# Side chains at the interface of a nanobody and an SMI1/KNR4 family protein

The target was a protein of the SMI1/KNR4 family. Its modelled binding site consisted mostly of loops and adjoining strands, with a mixture of acidic, aromatic and small residues.

Target sequence: MNEHWMNEQLIGINCLQKNDGTIIIFNCFSYSTENKKQHFCVPVCDTTVESIEKYNDDIWTYFEKFSNEIIIDNKFKIYGGEGSMGNEGFIACVDLSDNLLWAIFLTDSNPFYKIEFENNQILAYSSNNLLYKINFSHPERIDIEYKEWS

The binder was a nanobody (VHH) of 123 residues, which met this site with its CDR2 and CDR3 loops and part of its framework.

Starting binder sequence: EVQLVESGGGLVQPGGSLRLSCAASGFTLSEYAMSWVRQAPGKGLEWIGVILKSGNADYNPSLKSLVTISRDNSKNTLYLQMNSLRAEDTATYYCARRARVPFPDSPFGLDIWGQGTTVTVSS

Folding the sequences together gives this model.
Amino acid sequence: MNEHWMNEQLIGINCLQKNDGTIIIFNCFSYSTENKKQHFCVPVCDTTVESIEKYNDDIWTYFEKFSNEIIIDNKFKIYGGEGSMGNEGFIACVDLSDNLLWAIFLTDSNPFYKIEFENNQILAYSSNNLLYKINFSHPERIDIEYKEWS
Amino acid sequence: EVQLVESGGGLVQPGGSLRLSCAASGFTLSEYAMSWVRQAPGKGLEWIGVILKSGNADYNPSLKSLVTISRDNSKNTLYLQMNSLRAEDTATYYCARRARVPFPDSPFGLDIWGQGTTVTVSS
Repeated sequence: MNEHWMNEQLIGINCLQKNDGTIIIFNCFSYSTENKKQHFCVPVCDTTVESIEKYNDDIWTYFEKFSNEIIIDNKFKIYGGEGSMGNEGFIACVDLSDNLLWAIFLTDSNPFYKIEFENNQILAYSSNNLLYKINFSHPERIDIEYKEWS
Repeated sequence: EVQLVESGGGLVQPGGSLRLSCAASGFTLSEYAMSWVRQAPGKGLEWIGVILKSGNADYNPSLKSLVTISRDNSKNTLYLQMNSLRAEDTATYYCARRARVPFPDSPFGLDIWGQGTTVTVSS
């Protein structure tokens, strides 16, 4: 995991990927009503980097961080950024030495230009005006709502 | 004025190769992620790949063996090398720049597009 992170690579599927090689796969979908579109990313299975690499080729994708970072508890740094395809985004949590602890990669979120932290939640703002609320203690728990970019 | 101009399109036989060029003006090409996208007649846009600011490149998996994206920063020019061309590769090919600010109405996050160059693969 960390070797790929240092080479600016993440696993390019809808998942939470952790430094110990564990992966939680998300199902990301939306549901439309007449007046409202709701977005979801929900955990659907656990796997490992080793298992995915064994049965799949070409899973690693390049990313670019945006320059801003936030520091949590003087122990963690949070980055937002984009994948290779312009509709992809990621959020990464690292230690103060920039070693990867975990990352969320989303194939259709758009890039995350702005990151905030409050009430034990990471607030990640996508370029398509969605707000991803990520539980810091359980980053597989994601709530998504509309937010005007300001 | 920010502009992208593609060139190098034309008629090519199946199995042939072609290199497309994209001249950038009004901005420094290496400061942006840059992509190639194509549109076959009557079809939607198909993302080909990207070259990132770092120089790393990623590709649409279905095209990865057939294409290579490169750039020449001294000429402020982006390239697409295409090999082993097939009739289904007939399309208009666009170069485009990745937006640096929120731009929700842009396909693939691309804010500046060239006019495109047409490639026809025909015997």

Residues are numbered sequentially along each chain, without an antibody numbering scheme. All structures came from modelling, and all effects on binding were computed from those structures rather than measured. Each variant was made from, and compared with, the best design up to that point, called the parent.

## The CDR2 turn and the middle of CDR3

The first variant combined K53R and F103I. Binder Lys53 had rested against target Glu64 and made a backbone hydrogen bond to it, while Phe103 had only grazed target Ser127. The variant was predicted to bind more tightly and became the parent. Arg53 kept the lysine's contacts and added a salt bridge to Glu64 and a hydrogen bond to the backbone of target Lys65. Ile103 remained peripheral, and binder Arg98 lost its hydrogen bond to the backbone of target Gly83. Arginine's reach and extra hydrogen bond donors plausibly helped, although neither substitution was tested alone.

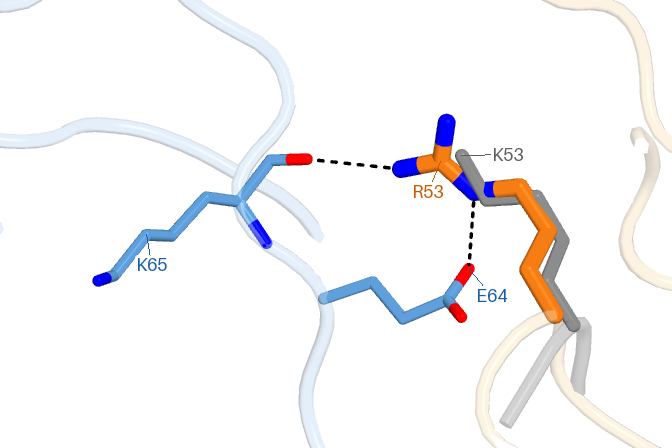
K53R beside target Glu64 and Lys65, with the old side chain in gray, the new one in orange and target residues in blue. Each close-up shows one of several predicted models, with close polar atoms joined by dashes; the text goes by what most predictions agree on, which may be fewer bonds.

P102N replaced a binder proline that lay against target Tyr113, Ser127 and Trp149. This variant ranked worse. Asn102 gained a hydrogen bond to target Asn129 but lost Tyr113, suggesting that a polar amide was a poor exchange for a nonpolar ring among aromatic side chains.

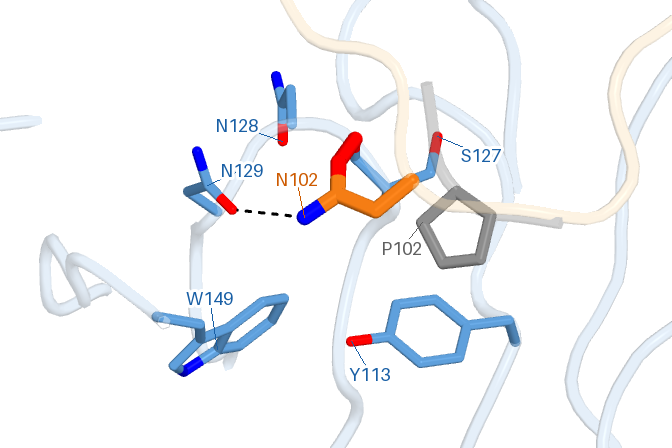
P102N with target Tyr113, Ser127, Asn129 and Trp149.

N56Q and P104Y came together. In the parent, Asn56 hydrogen bonded to target Glu8 and leaned on target Tyr62, while Pro104 lightly brushed target Ser127, Asn129 and Trp149. The variant was expected to be a much weaker binder. Gln56 kept Tyr62 but lost the hydrogen bond, and Tyr104 settled against target Asn128, Asn129 and Trp149. A misplaced amide, the loss of proline's restraint on the loop, or both may have outweighed the added packing.

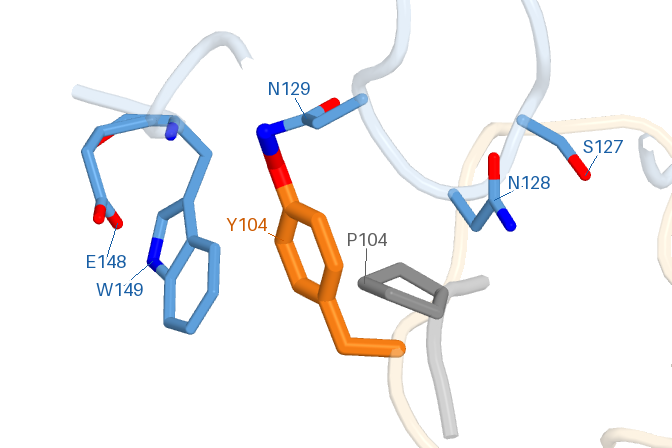
P104Y with target Ser127, Asn128, Asn129 and Trp149.

R53D reversed the charge of the binder arginine that engaged target Glu64 and the Lys65 backbone. It was predicted to destabilize the complex greatly. Asp53 retained only the backbone hydrogen bond to Glu64. Its carboxylate sat near that of the glutamate, so repulsion probably compounded the loss of the salt bridge.

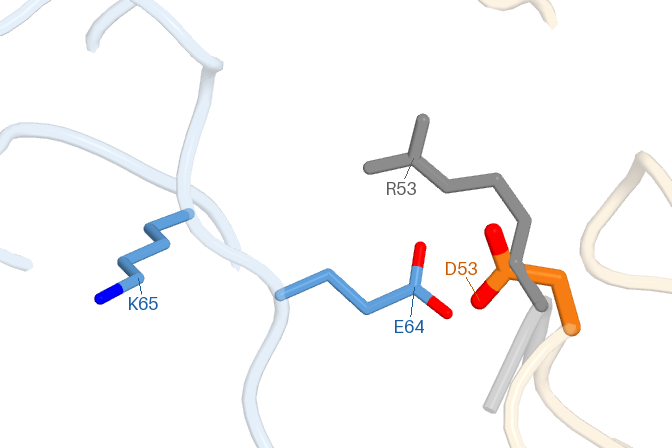
R53D beside target Glu64 and Lys65.

The next variant paired I103R with F108V. Binder Ile103 had made slight contact with target Ser127, and Phe108 had packed against target Met85. The pair ranked worse. Arg103 stayed peripheral, while Val108 lost Met85 and merely skimmed target Gly86. Binder Trp47, Arg98 and Pro102 also lost packing against target Ser84, Gly86 and Trp149, respectively. Valine may have been too short to cover the methionine, though the new charge could also have contributed.

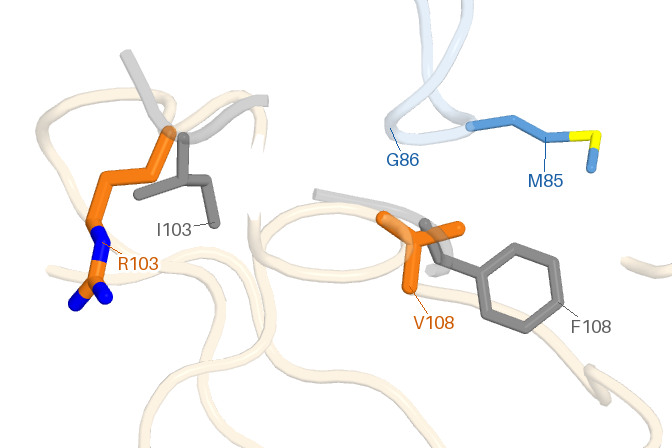
F108V and I103R, with target Met85 and Gly86.

P102F put an aromatic side chain in place of the binder proline that touched target Tyr113, Ser127 and Trp149. The variant was predicted to bind far more weakly. Phe102 contacted target Ser127, Asn128, Asn129 and Trp149 but, like asparagine, gave up Tyr113. Since polar and nonpolar replacements both fell short, proline's compact shape or constrained backbone probably mattered more than hydrophobicity alone.

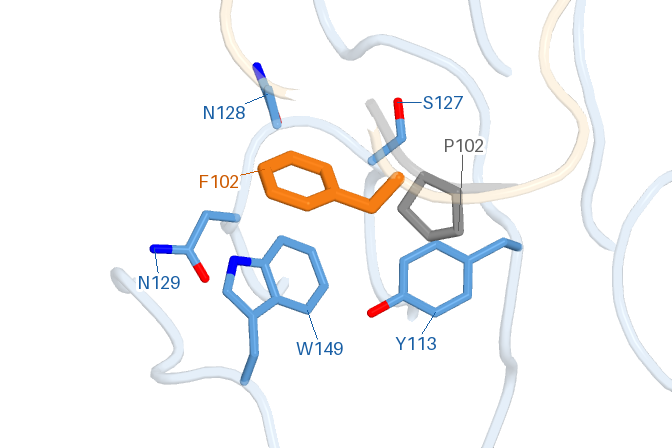
P102F among target Tyr113, Ser127, Asn128, Asn129 and Trp149.

## The surfaces around target Tyr62 and Phe66

L52F changed a CDR2 leucine that lay against target Tyr62 and Glu64. It was predicted to stabilize the complex and was carried forward. Phe52 kept both contacts and also reached target Phe63, Glu82 and Ser84, while binder Arg98 regained its hydrogen bond to the backbone of target Gly83. The broad ring apparently spanned two stretches of the target chain more fully than leucine could.

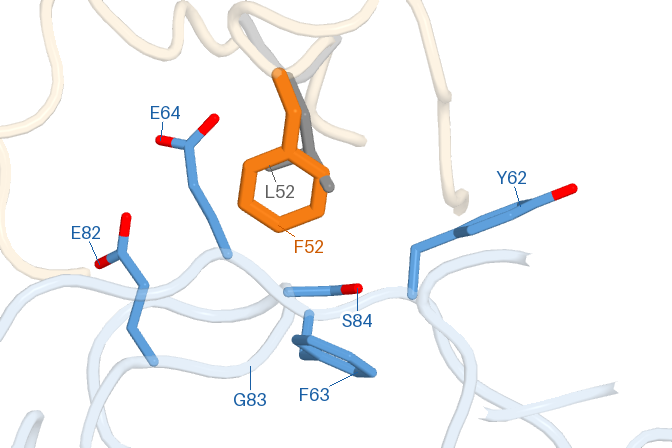
L52F with target Tyr62, Phe63, Glu64, Glu82 and Ser84.

G109Y added a side chain where a CDR3 glycine had scarcely met target Gly86. This variant was expected to be a stronger binder and became the new parent. Tyr109 packed against target Phe66, Gly86, Pro111 and Ser127, although binder Pro102 lost its own contact with Ser127. The ring likely covered a partly nonpolar surface that glycine had left open.

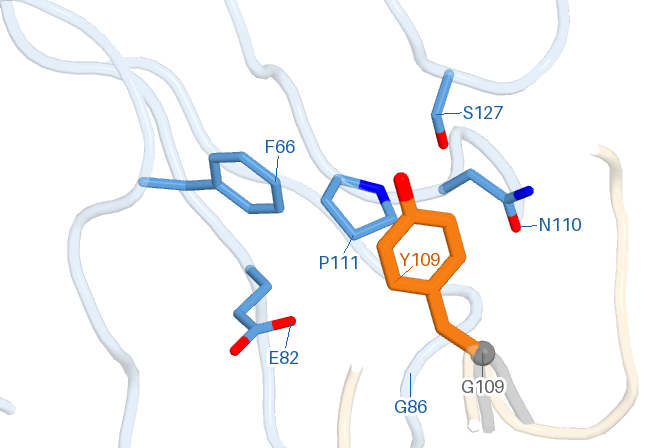
G109Y with target Phe66, Gly86, Pro111 and Ser127.

F52L restored leucine where the parent's phenylalanine now touched target Tyr62, Phe63, Glu64 and Ser84. The variant ranked worse. Leu52 kept only Tyr62 and Glu64. Binder Arg53 recovered a hydrogen bond to the target Lys65 backbone that this parent lacked, but the wider coverage of the ring seemed to count for more.

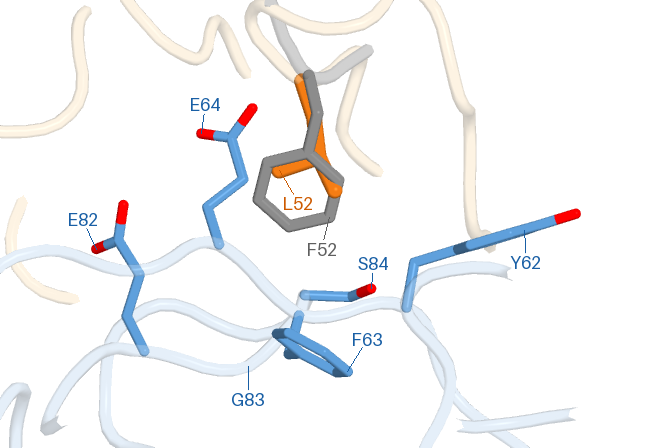
F52L with target Tyr62, Phe63, Glu64 and Ser84.

V101P altered a CDR3 valine in only glancing contact with target Phe66. The variant was predicted to bind more weakly. Pro101 had no consistent partner, and nearby contacts shifted: binder Pro102 gained target Phe66 and Pro111, binder Pro102 and Pro104 both lost target Trp149, and binder Tyr109 lost Pro111. A second consecutive proline may have reshaped the loop.

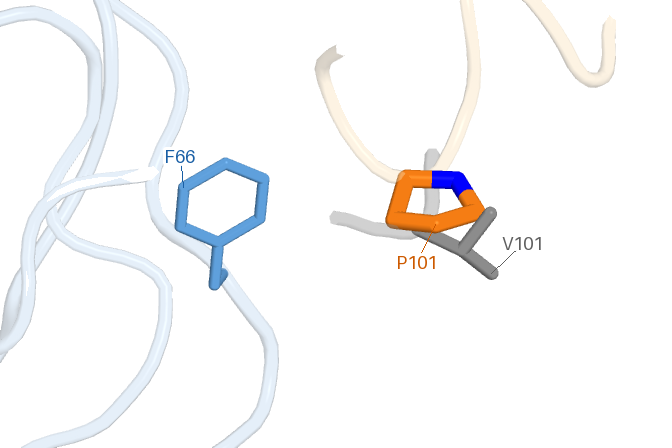
V101P beside target Phe66.

F52L and V101P were then combined, replacing both the binder ring that reached from target Tyr62 to Ser84 and the valine near target Phe66. This variant ranked far worse. Leu52 lacked the contact with target Phe63, and Pro101 only brushed target Ser127. Despite some new contacts elsewhere, binder Trp47, Pro102 and Phe108 lost target Ser84, Trp149 and Met85, respectively. Each substitution had been unfavorable alone, and their costs appeared to accumulate.

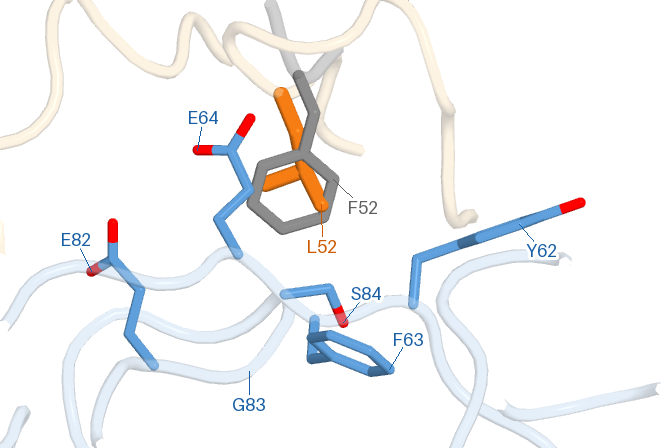
F52L in the double variant, with target Tyr62, Phe63, Glu64 and Ser84.

## Around the target's Ser84 and Met85 loop

F108I and Y109F changed adjacent binder aromatics, the first resting on target Met85 and the second on target Phe66, Gly86, Pro111 and Ser127. Together they were predicted to destabilize the complex substantially. Ile108 left Met85 and only grazed Gly86, Phe109 lost Phe66, and binder Arg98 no longer packed against target Glu82. The loss of Met85 echoed the variant containing valine at 108, but the missing tyrosine hydroxyl could also have mattered.

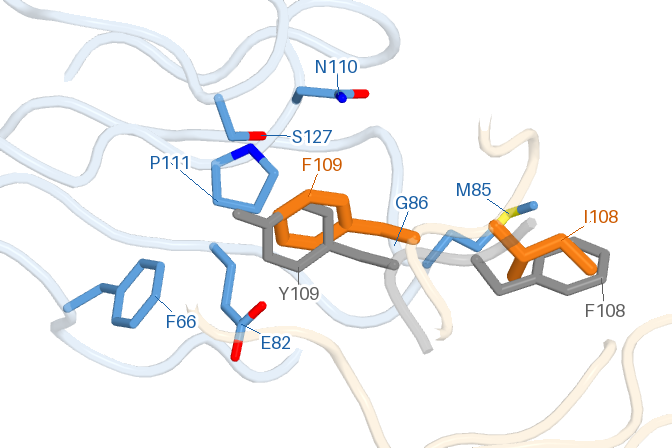
F108I and Y109F with target Phe66, Met85, Gly86, Pro111 and Ser127.

D58S shortened a CDR2 aspartate that hydrogen bonded to target Thr61, Ser84 and the Tyr62 backbone, and also packed against the latter two residues. The variant was expected to be a much weaker binder. Ser58 preserved only the hydrogen bond to Ser84. A carboxylate can accept hydrogen bonds from several directions, and a short hydroxyl side chain probably could not hold the same network together.

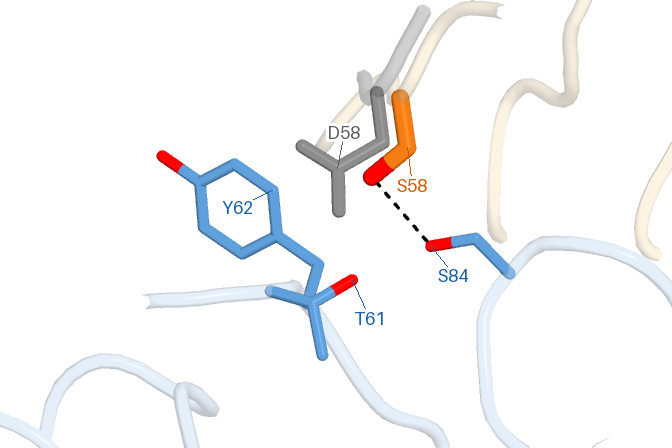
D58S with target Thr61, Tyr62 and Ser84.

F108W enlarged the binder ring that sat against target Met85. This variant ranked worse. Trp108 made only faint contact with target Met85 and Gly86. Aromatic rings often pack well with methionine, but aromaticity was apparently insufficient here. Valine, isoleucine and tryptophan had all failed to reproduce that packing, which suggested a preference for phenylalanine's size and shape.

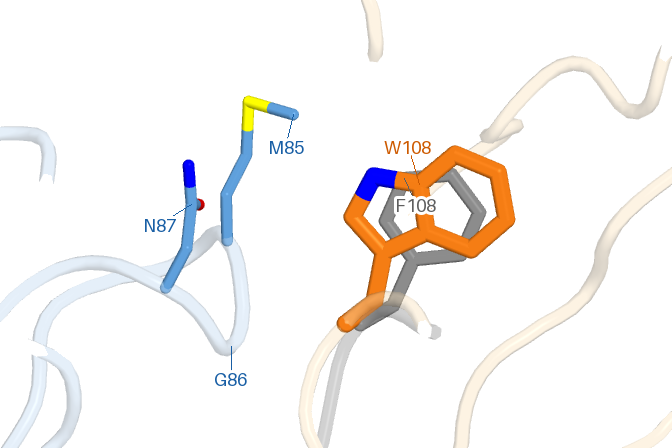
F108W beside target Met85, Gly86 and Asn87.

## CDR3 beside target Phe66

V101L lengthened the binder valine at the fringe of target Phe66. The variant was predicted to bind more weakly. Leu101 made no lasting contact with the target, although binder Phe52 and Pro102 gained packing against target Glu82 and Ser127, respectively. The contacts did not explain the decline.

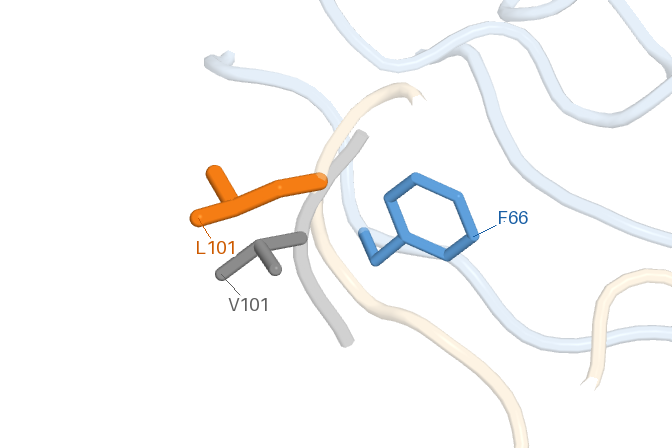
V101L beside target Phe66.

V101G removed the same binder side chain, which had just reached target Phe66. It too ranked worse. Gly101 found no steady partner, while binder Arg100 came to rest against Phe66. With proline, leucine and glycine all disfavored, valine's branching close to the backbone may have supported the shape of CDR3, an effect that contacts with the target would not directly reveal.

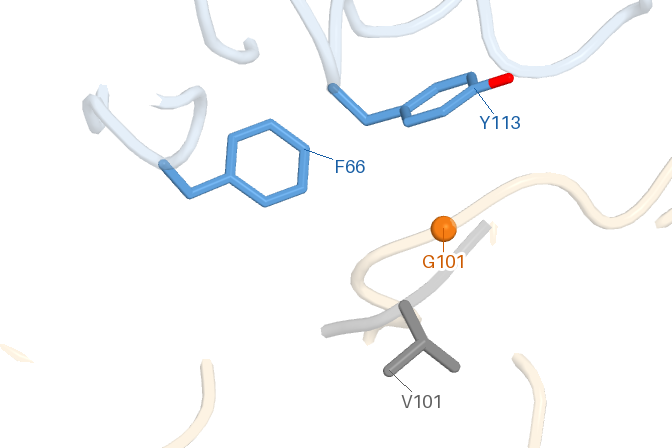
V101G with target Phe66 and Tyr113.

## The target's acidic residues Glu82 and Glu64

R98L was paired with Y109W. Binder Arg98 had formed a salt bridge with target Glu82, packed against it and Gly86, and hydrogen bonded to the target backbone at Gly83 and Ser84. Binder Tyr109 had covered target Phe66, Gly86, Pro111 and Ser127. The variant ranked far worse. It could not be placed reliably on the target, so no new contacts could be assigned. Losing the arginine's polar network was a plausible cause, but crowding by tryptophan could not be excluded.

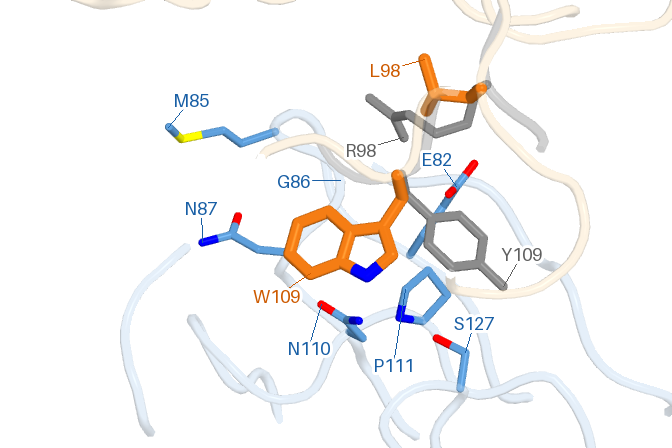
R98L and Y109W laid onto the parent's pose, with target Glu82, Met85, Gly86, Pro111 and Ser127.

R53N placed a neutral amide where the binder arginine formed a salt bridge with target Glu64. The variant was predicted to bind much more weakly. Asn53 kept the packing and backbone hydrogen bond but lost the salt bridge. Together with R53D, this suggested that avoiding repulsion was not enough, and that the position benefited from a positive charge able to reach the glutamate.

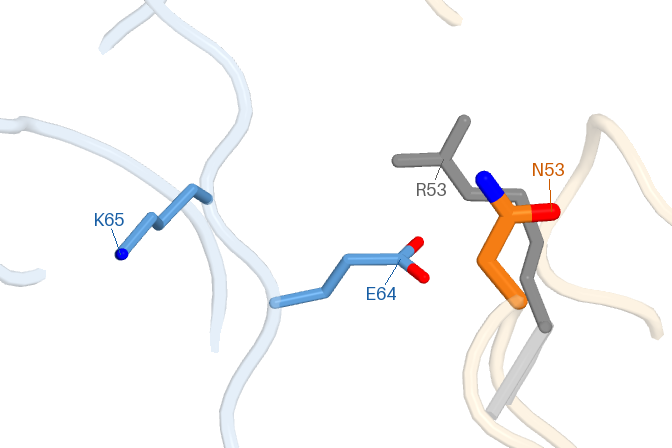
R53N beside target Glu64 and Lys65.

## The interface as a whole

The best design of the series carried K53R, F103I, L52F and G109Y. It ranked far better than the start, and its interface was predicted with confidence.

Final binder sequence: EVQLVESGGGLVQPGGSLRLSCAASGFTLSEYAMSWVRQAPGKGLEWIGVIFRSGNADYNPSLKSLVTISRDNSKNTLYLQMNSLRAEDTATYYCARRARVPIPDSPFYLDIWGQGTTVTVSS

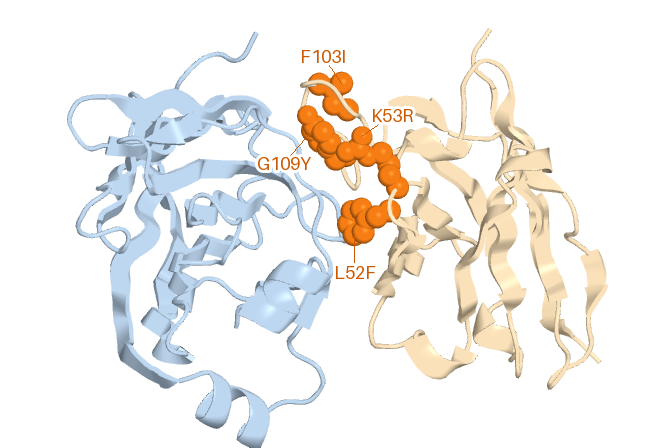
The final complex, with the target in pale blue, the binder in pale orange and side chains that differ from the start as orange spheres.

The predictions favored a binder that combined polar anchors with closely fitting rings. Binder Arg53 and Arg98 paired with target Glu64 and Glu82, respectively, while binder Asp58 linked target Thr61, Tyr62 and Ser84 through hydrogen bonds. Binder Asn56 added a hydrogen bond to target Glu8, though neither it nor Arg98 was varied alone.

For packing, the predictions favored binder Phe52 across target Tyr62, Phe63, Glu64 and Ser84, binder Phe108 on target Met85, and binder Tyr109 against target Phe66 and Pro111. Binder Trp47 and Val50 also lay against the target's Ser84 loop but were never varied. Within CDR3, the preferred residues were Val101 and a compact Pro102 against target Tyr113 and Trp149. Binder Pro104 also met Trp149, whereas Ile103 had no demonstrated benefit of its own.

The changes to avoid, by these predictions, were short neutral or acidic residues at binder position 53, a shortened side chain at 52 or 58, and replacements of Val101, Pro102 or Phe108. Added bulk was favored at 52 and 109, where the target appeared to offer uncovered surface, and disfavored at 101, 102 and 108.